Fitting a minibinder to a charged face of a nucleotidyltransferase

Charged protein surfaces pose an awkward chemical problem. Their side chains are comfortable in water, and a binder that displaces that water has to offer something in return. The site considered here, on a nucleotidyltransferase family protein from a Chloroflexia bacterium, mixes acidic and basic residues with exposed backbone and aromatic rings. All structures and outcomes below are computed, so every change in binding is a prediction rather than a measurement.

The target sequence: MTEGSDKRVPPDVQALLRTLKAHSVEFVVAGSVAVEAWGADVGVPGDLDIVPATNRRNLERLVNAMRQVDAQSWPVTGRWVSGDGGETTWEEYVDNDPRRGQPQPDADPDNIETLDSLFSTRHGELDIVPRISGTFEELIHRAAVLTVRGVDNVDVMSIDDLLVHLTVPRRKKDVGRVAVLRGRQRESSRS

The starting binder, a helical protein of 63 residues: MEEPKAFLKAILASPEMQRAFKRDPGKKDELVELAEQAMEAFPDDPEEVFHQLKYLRRRALRE

This is the structural model for those sequences.
Amino acid sequence: MTEGSDKRVPPDVQALLRTLKAHSVEFVVAGSVAVEAWGADVGVPGDLDIVPATNRRNLERLVNAMRQVDAQSWPVTGRWVSGDGGETTWEEYVDNDPRRGQPQPDADPDNIETLDSLFSTRHGELDIVPRISGTFEELIHRAAVLTVRGVDNVDVMSIDDLLVHLTVPRRKKDVGRVAVLRGRQRESSRS
Amino acid sequence: MEEPKAFLKAILASPEMQRAFKRDPGKKDELVELAEQAMEAFPDDPEEVFHQLKYLRRRALRE
């Protein structure tokens, strides 16, 4: 009865990226969306991973963007349900539903621990990772500016930094991704 | 080292993670394997291991 309904809906990466950029959030795209931007087939991403700058002003901008998409930290108390007209509505789980999580603190730009989490948004899941093989400040200097899912001027984690992240620990699904990224790495060094 | 191992044990024992393991029986073995790889890769950097374990935990919960 709950099969299929427990699977997470793919993120609307374009909508999430546009919201973040409209709020002037500084971030680097990581994870499977970054791998895809470099040309590796990742299947259907489960979320959008970002590494944001952690200065106070940027975290305020990030929280404002998250409020616009009604972000709730995992584990959630409900789910987003799409209507026929494209609207999304929040559907609270009943009290004894085994999927129901405990209420979580609201995202707070003064408390990074409230931001270091996976969030459920009306556009799918957003994973905010203050550090993945590096902080924003370490990653941004090597990042590439790419078009991601039709959104221009997105900072994407470099191939080199992705390769560090994907090889320790190495998930089985990442083996093919590493091979493609190493191929792209050789191509870029020829230019 | 003992602190990251204790954190991993707490993650594995948590009620939300136990529910996730029941839904997907292979998930526990995968999480343990990846956590052990992280601990082996960063034996002198427990802060990095904590970040890796936090990331692995939430990926396991959402999948």

Each mutant is built on the best design so far, called the baseline, and compared with it.

Claim: A38D/R58E is predicted to bind better than the baseline. Agree or disagree?

Result: Disagree; predicted binding is worse, and the mutant cannot be placed reliably on the target. In helix 3, the binder's A38 has no steady contact. In helix 4, its R58 forms salt bridges with the target's D116 and D127 and hydrogen bonds to the backbone of D116 and I128. Glutamate would bring negative charge to those aspartates, a likely cause, although A38D may contribute.

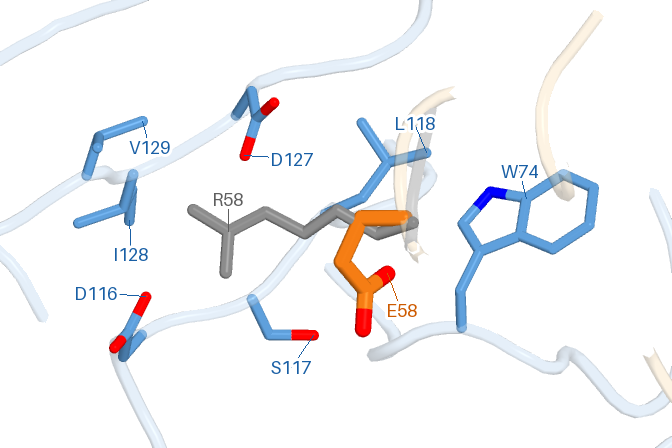
R58E laid onto the earlier pose near the target's D116, D127 and I128, with the old side chain gray, the new one orange and target residues blue. The close-ups each come from a single predicted structure, whose polar contacts are dashed; the description keeps to bonds found in a majority of the models.

Compared with the baseline, does K54Y improve predicted binding?

Result: No, it declines, and no dependable pose emerges. The binder's K54, a turn from R58, pairs with the target's E113 and D116. Tyrosine is bulky and neutral and cannot replace those salt bridges, which suggests that positive charge matters here.

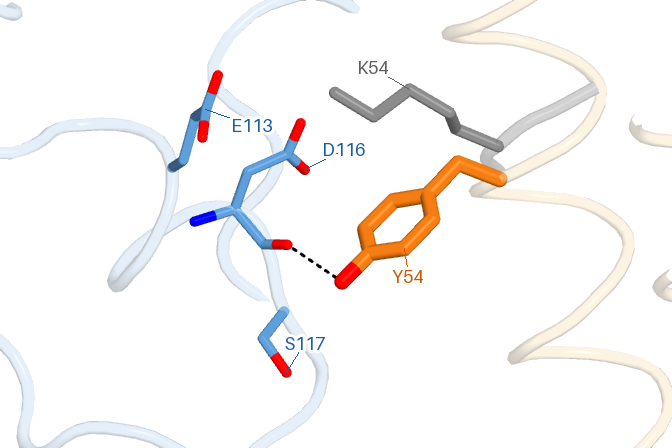
K54Y with the target's E113, D116 and S117.

If you tried L31V/Q37R, what would you expect for binding?

Result: Essentially no predicted change, so the baseline stays. Both positions lie in the binder's helix 3. Neither leucine nor valine at 31 touches the target steadily, and arginine at 37 keeps glutamine's hydrogen bond to the backbone of the target's R170. Both side chains are hydrogen bond donors, which may explain the tolerance.

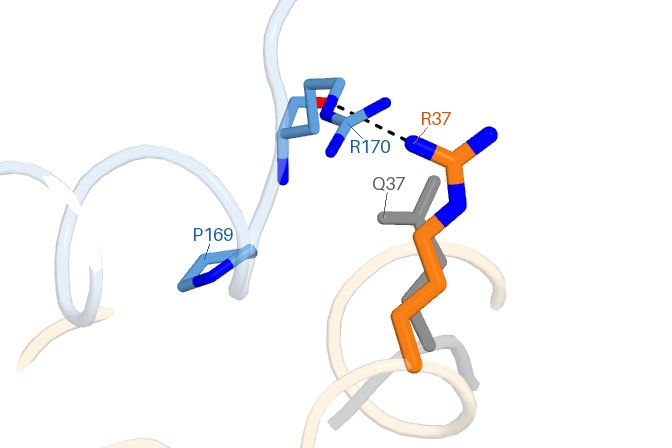
Q37R with the target's P169 and R170.

True or false: L34Q weakens predicted binding.

Result: False; it barely shifts, and the substitution is not kept. The binder's L34, in helix 3, rests against the target's P169, and glutamine does the same. This contact apparently does not require a hydrophobic side chain.

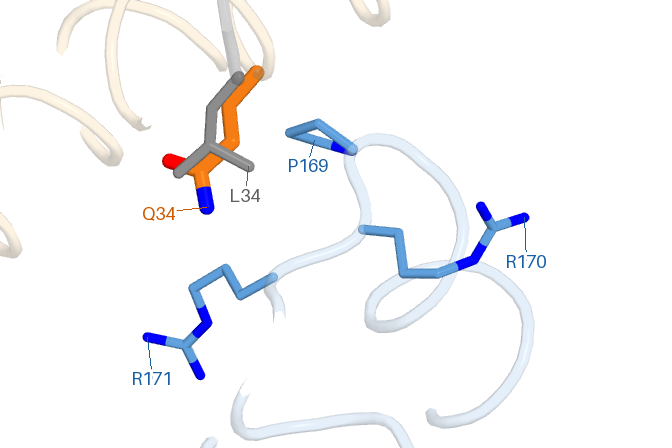
L34Q with the target's P169, R170 and R171.

Does L34M/R58L affect how the binder binds?

Result: It seems to: predicted binding weakens, and the model finds no trustworthy placement. Methionine is a mild replacement for the binder's L34 beside the target's P169. Leucine at 58, however, can supply neither arginine's charge nor its hydrogen bonds. Since position 34 has just tolerated glutamine, R58L is the likelier cause.

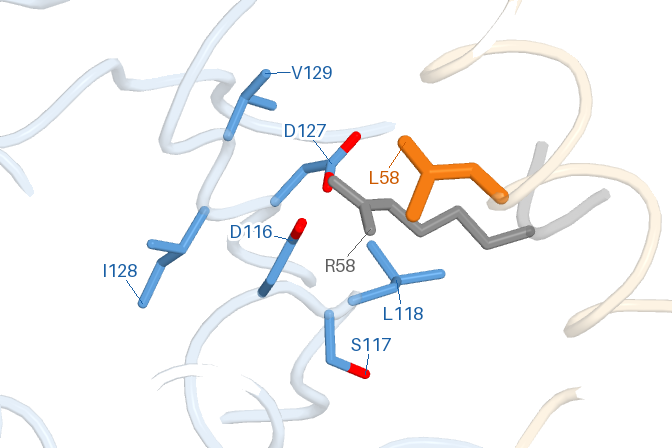
R58L with the target's D116, D127 and I128.

Claim: A38W/R58S is a better predicted binder than the baseline. Agree or disagree?

Result: Disagree; it is predicted to bind worse, with its position on the target uncertain. Tryptophan adds bulk where the binder's A38 had no steady contact, while serine is too short and lacks the charge to do R58's job at the target's D116 and D127. Losing arginine is a recurring theme, though always alongside another substitution.

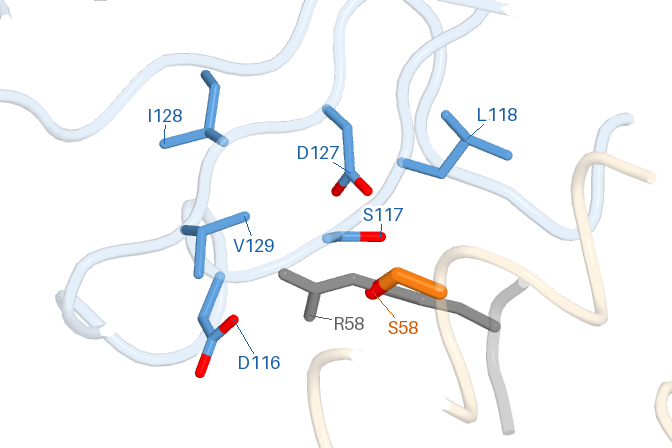
R58S with the target's D116, S117 and D127.

Does F7A/E16S improve predicted binding over the baseline?

Result: Yes, it improves, and this mutant becomes the baseline. Neither the binder's F7 in helix 1 nor its E16 in helix 2 had a steady contact. Now the pose shifts: A7 grazes the target's T88 and T89, and S16 hydrogen bonds to the target's E92 through both backbone and side chain. The binder's E3, I11 and P15 also settle against the target's E87, W80 and E92, respectively.

Removing a bulky ring and a negative charge plausibly lets the binder approach these strands, but the two effects cannot be separated.

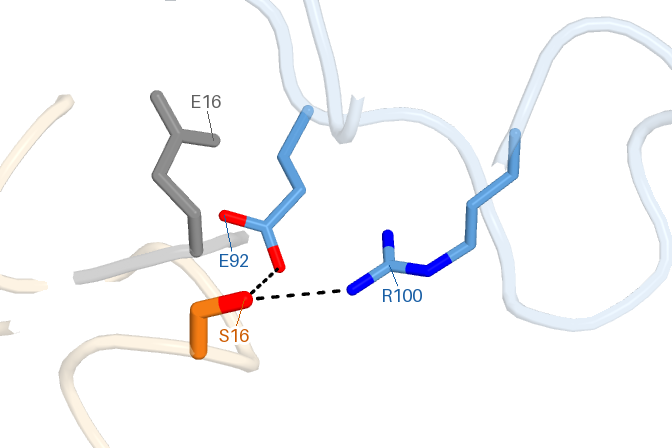
E16S with the target's E92 and R100.

What would you anticipate for binding with H51E?

Result: A predicted decline. The binder's H51, in helix 4, lies against the target's R131, so glutamate might look like a natural partner. In the model it instead loses that contact and sits near the target's D116. Repulsion between the acids probably contributes, a reminder to check every neighbor before adding a charge.

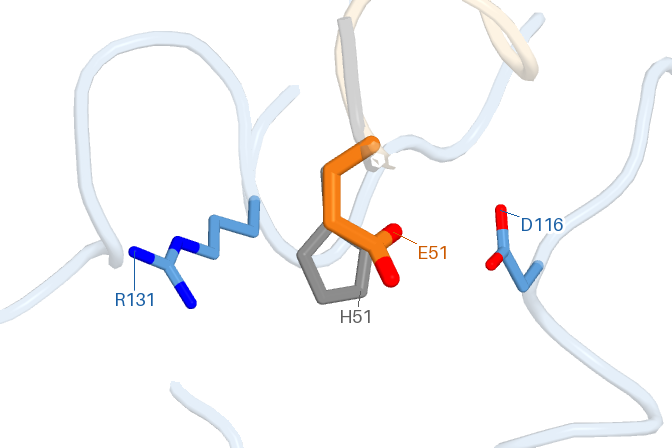
H51E with the target's D116 and R131.

True or false: A10S makes the design a weaker predicted binder.

Result: False; it is predicted to be far stronger and becomes the baseline. In helix 1, the binder's A10 only brushed the target's T89 and W90. Serine nestles against both and hydrogen bonds to the backbone of W90. A small hydroxyl seems well suited to reaching a strand's backbone in a tight space.

Other contacts appear too: the binder's R19 pairs with the target's E92, its L34 meets R171, and its Q52 hydrogen bonds to H165. The gain may therefore reflect better seating overall.

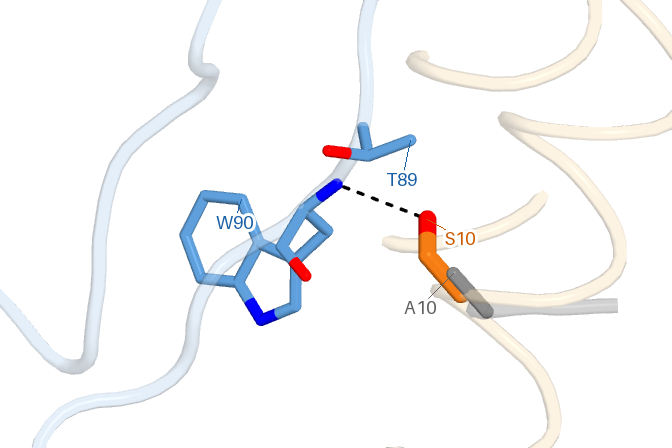
A10S with the target's T89 and W90.

Does S10N/R58S make a difference to binding?

Result: It seems to: predicted binding weakens greatly, leaving no reliable pose. Asparagine may be too large for the binder's S10 site beside the target's W90, and serine at 58 gives up the salt bridges to D116 and D127. Either loss could account for the drop.

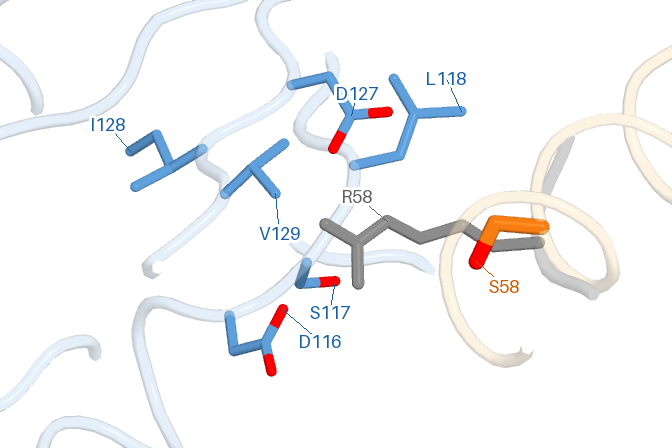
R58S laid onto the earlier pose near the target's D116, D127 and I128.

Claim: A7T/E33L is predicted to outperform the baseline. Agree or disagree?

Result: Agree; predicted binding is better, and both substitutions carry forward. Where the binder's A7 made only glancing contacts, threonine sits against the target's W80 and hydrogen bonds to the backbone of T88. In helix 3, L33 leans on the target's R170 much as E33 did, while the binder's Q37 moves its hydrogen bond from the backbone of V168 to that of R170. Threonine offers the more visible explanation, but it is not tested alone.

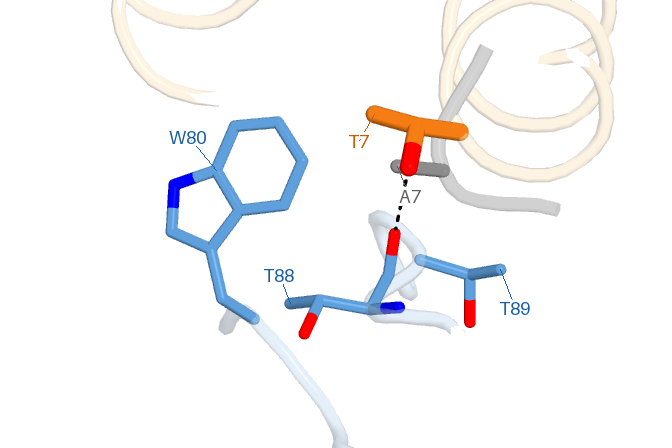
A7T with the target's W80, T88 and T89.

Does R59M/R62Y improve on the baseline's predicted binding?

Result: No, it declines. The binder's R59, in helix 4, forms salt bridges with the target's D47, D49 and D127; methionine gives these up and touches R171 instead. In the binder's tail, tyrosine at 62 lies against the target's W74 and L118 and avoids arginine's closeness to the positive R8, but loses the salt bridge to E125. Helix 3 contacts also rearrange. The new packing apparently cannot repay the lost charge pairing.

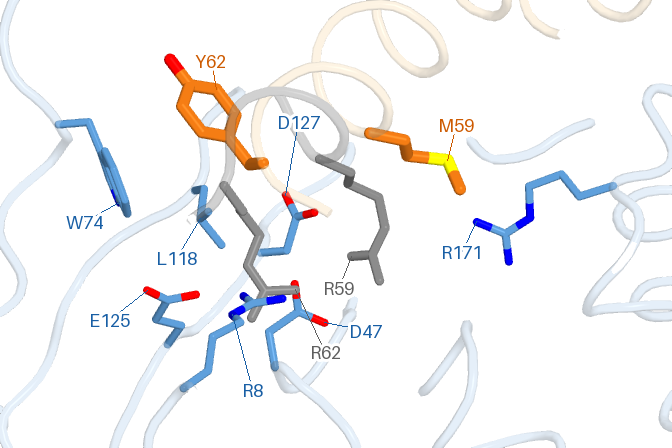
R59M/R62Y with the target's D47, W74, L118, E125, D127 and R171.

If you tried E40D, what outcome would you anticipate?

Result: Essentially no change in predicted binding, so E40 stays. This helix 3 residue of the binder pairs with the target's R170. The shorter aspartate keeps the salt bridge and also touches V168, suggesting that either acid can reach the flexible arginine.

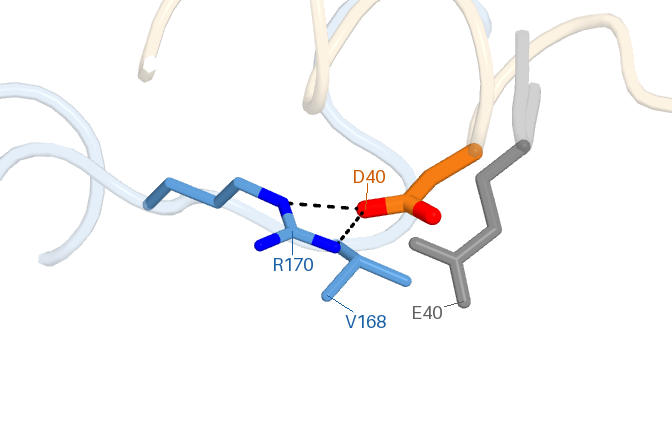
E40D with the target's V168 and R170.

True or false: E36N/R57Y is predicted to weaken binding.

Result: True, it comes out weaker. In helix 3, the binder's E36 pairs with the target's R170, whereas asparagine finds no steady partner. In helix 4, R57 hydrogen bonds to the target's T77 and lies against W80 and W90, rings that suit a flat, positive side chain. Tyrosine touches and hydrogen bonds to W90 but loses the others, and the binder's T7 also leaves W80. Either substitution could be responsible.

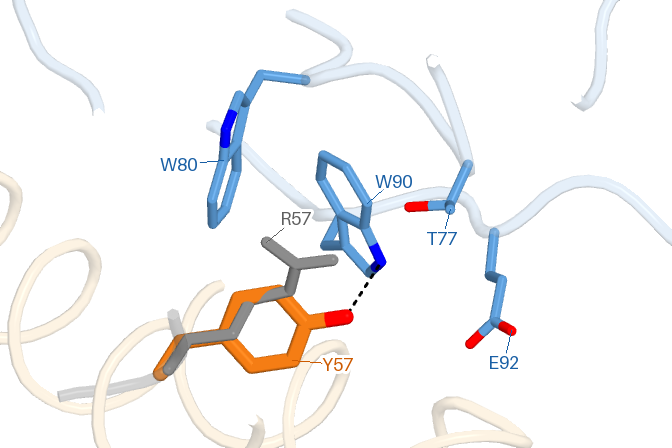
R57Y with the target's T77, W80 and W90.

Does P15Y affect binding?

Result: It seems to: predicted binding is far weaker, and the model cannot settle on a pose. The binder's P15 sits at the start of helix 2, against the target's E92. Proline is compact and restrains the backbone, so tyrosine may crowd the site or disturb the turn that presents the binder's S16.

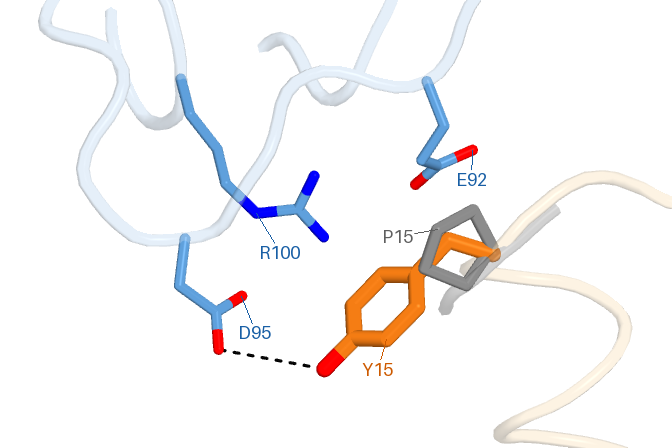
P15Y with the target's E92, D95 and R100.

Claim: L34K/F42Y beats the baseline in predicted binding. Agree or disagree?

Result: Disagree; the prediction is about equal, and neither substitution is kept. Lysine at binder position 34 gives up leucine's contact with the target's R171 and just grazes H165. In the loop after helix 3, tyrosine at 42 keeps phenylalanine's contact with the target's S133 but not V164. The binder's E36, Q37 and E40 also lose their bonds to R170. The contacts do not explain why this costs so little.

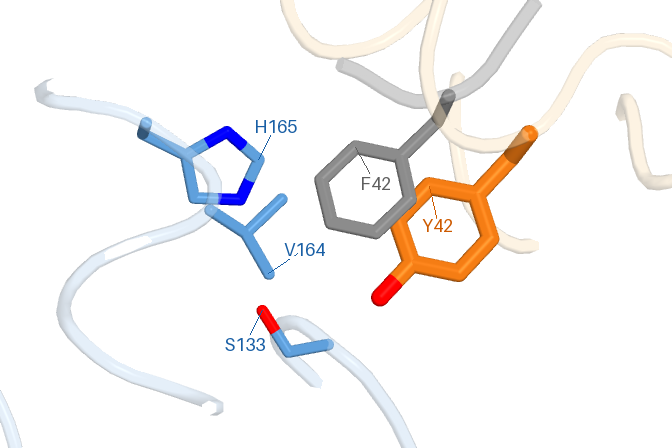
F42Y with the target's S133, V164 and H165.

Compared with the baseline, does L34I/E48M improve predicted binding?

Result: No, it declines sharply. The binder's E48, in helix 4, forms a salt bridge with the target's R131 and a hydrogen bond to the backbone of S133; methionine merely rests against R131. Isoleucine at 34 leaves the target's R171 and only skims R170, and the binder's T7, S14 and S16 lose contacts as well. Given the earlier tolerance at 34, E48M is the likelier cause, though it is not isolated.

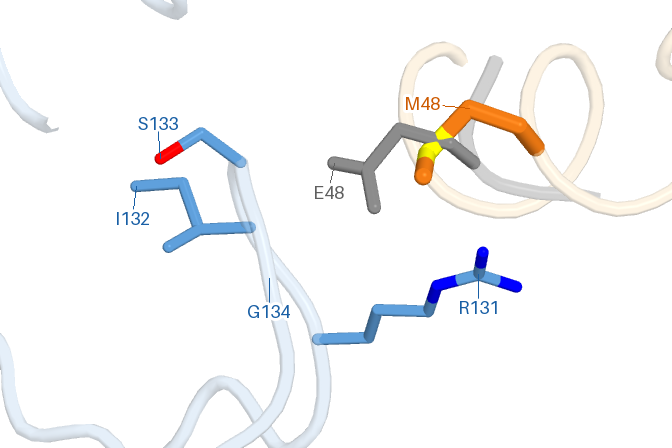
E48M with the target's R131, I132 and S133.

The best design overall is the A7T/E33L mutant, which differs from the start by F7T/A10S/E16S/E33L. Its predicted binding is far better than the starting binder's, and its interface is modelled with confidence.

The final sequence: MEEPKATLKSILASPSMQRAFKRDPGKKDELVLLAEQAMEAFPDDPEEVFHQLKYLRRRALRE

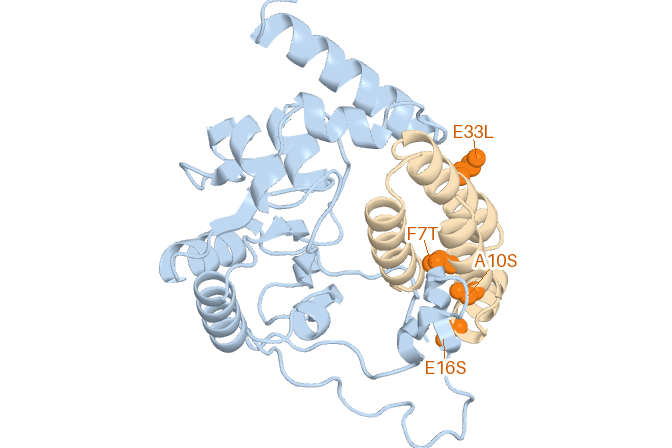
The final complex, with the target pale blue, the binder pale orange and the side chains that differ from the start as orange spheres.

So what does this target want? The predictions favor positive side chains on the binder's helix 4, with K54, R58 and R59 facing the target's acidic D47, D49, E113, D116 and D127. They also favor keeping the binder's R57 against the target's W80 and W90, and an acid at 48 to meet R131. Among these, only K54 is tested alone.

Along the target's strands, the predictions favor small hydroxyl side chains on the binder: threonine at 7 and serine at 10 for the backbone of T88 and W90, and serine at 16, next to a retained P15, for E92. Serine at 10 has the clearest support. Helix 3 appears more forgiving, with substitutions at 31, 34, 37 and 40 tolerated. The changes to avoid, by these predictions, are stripping charge from helix 4, putting an acid at 51 or 58 near the target's D116, and placing a bulky ring at 15.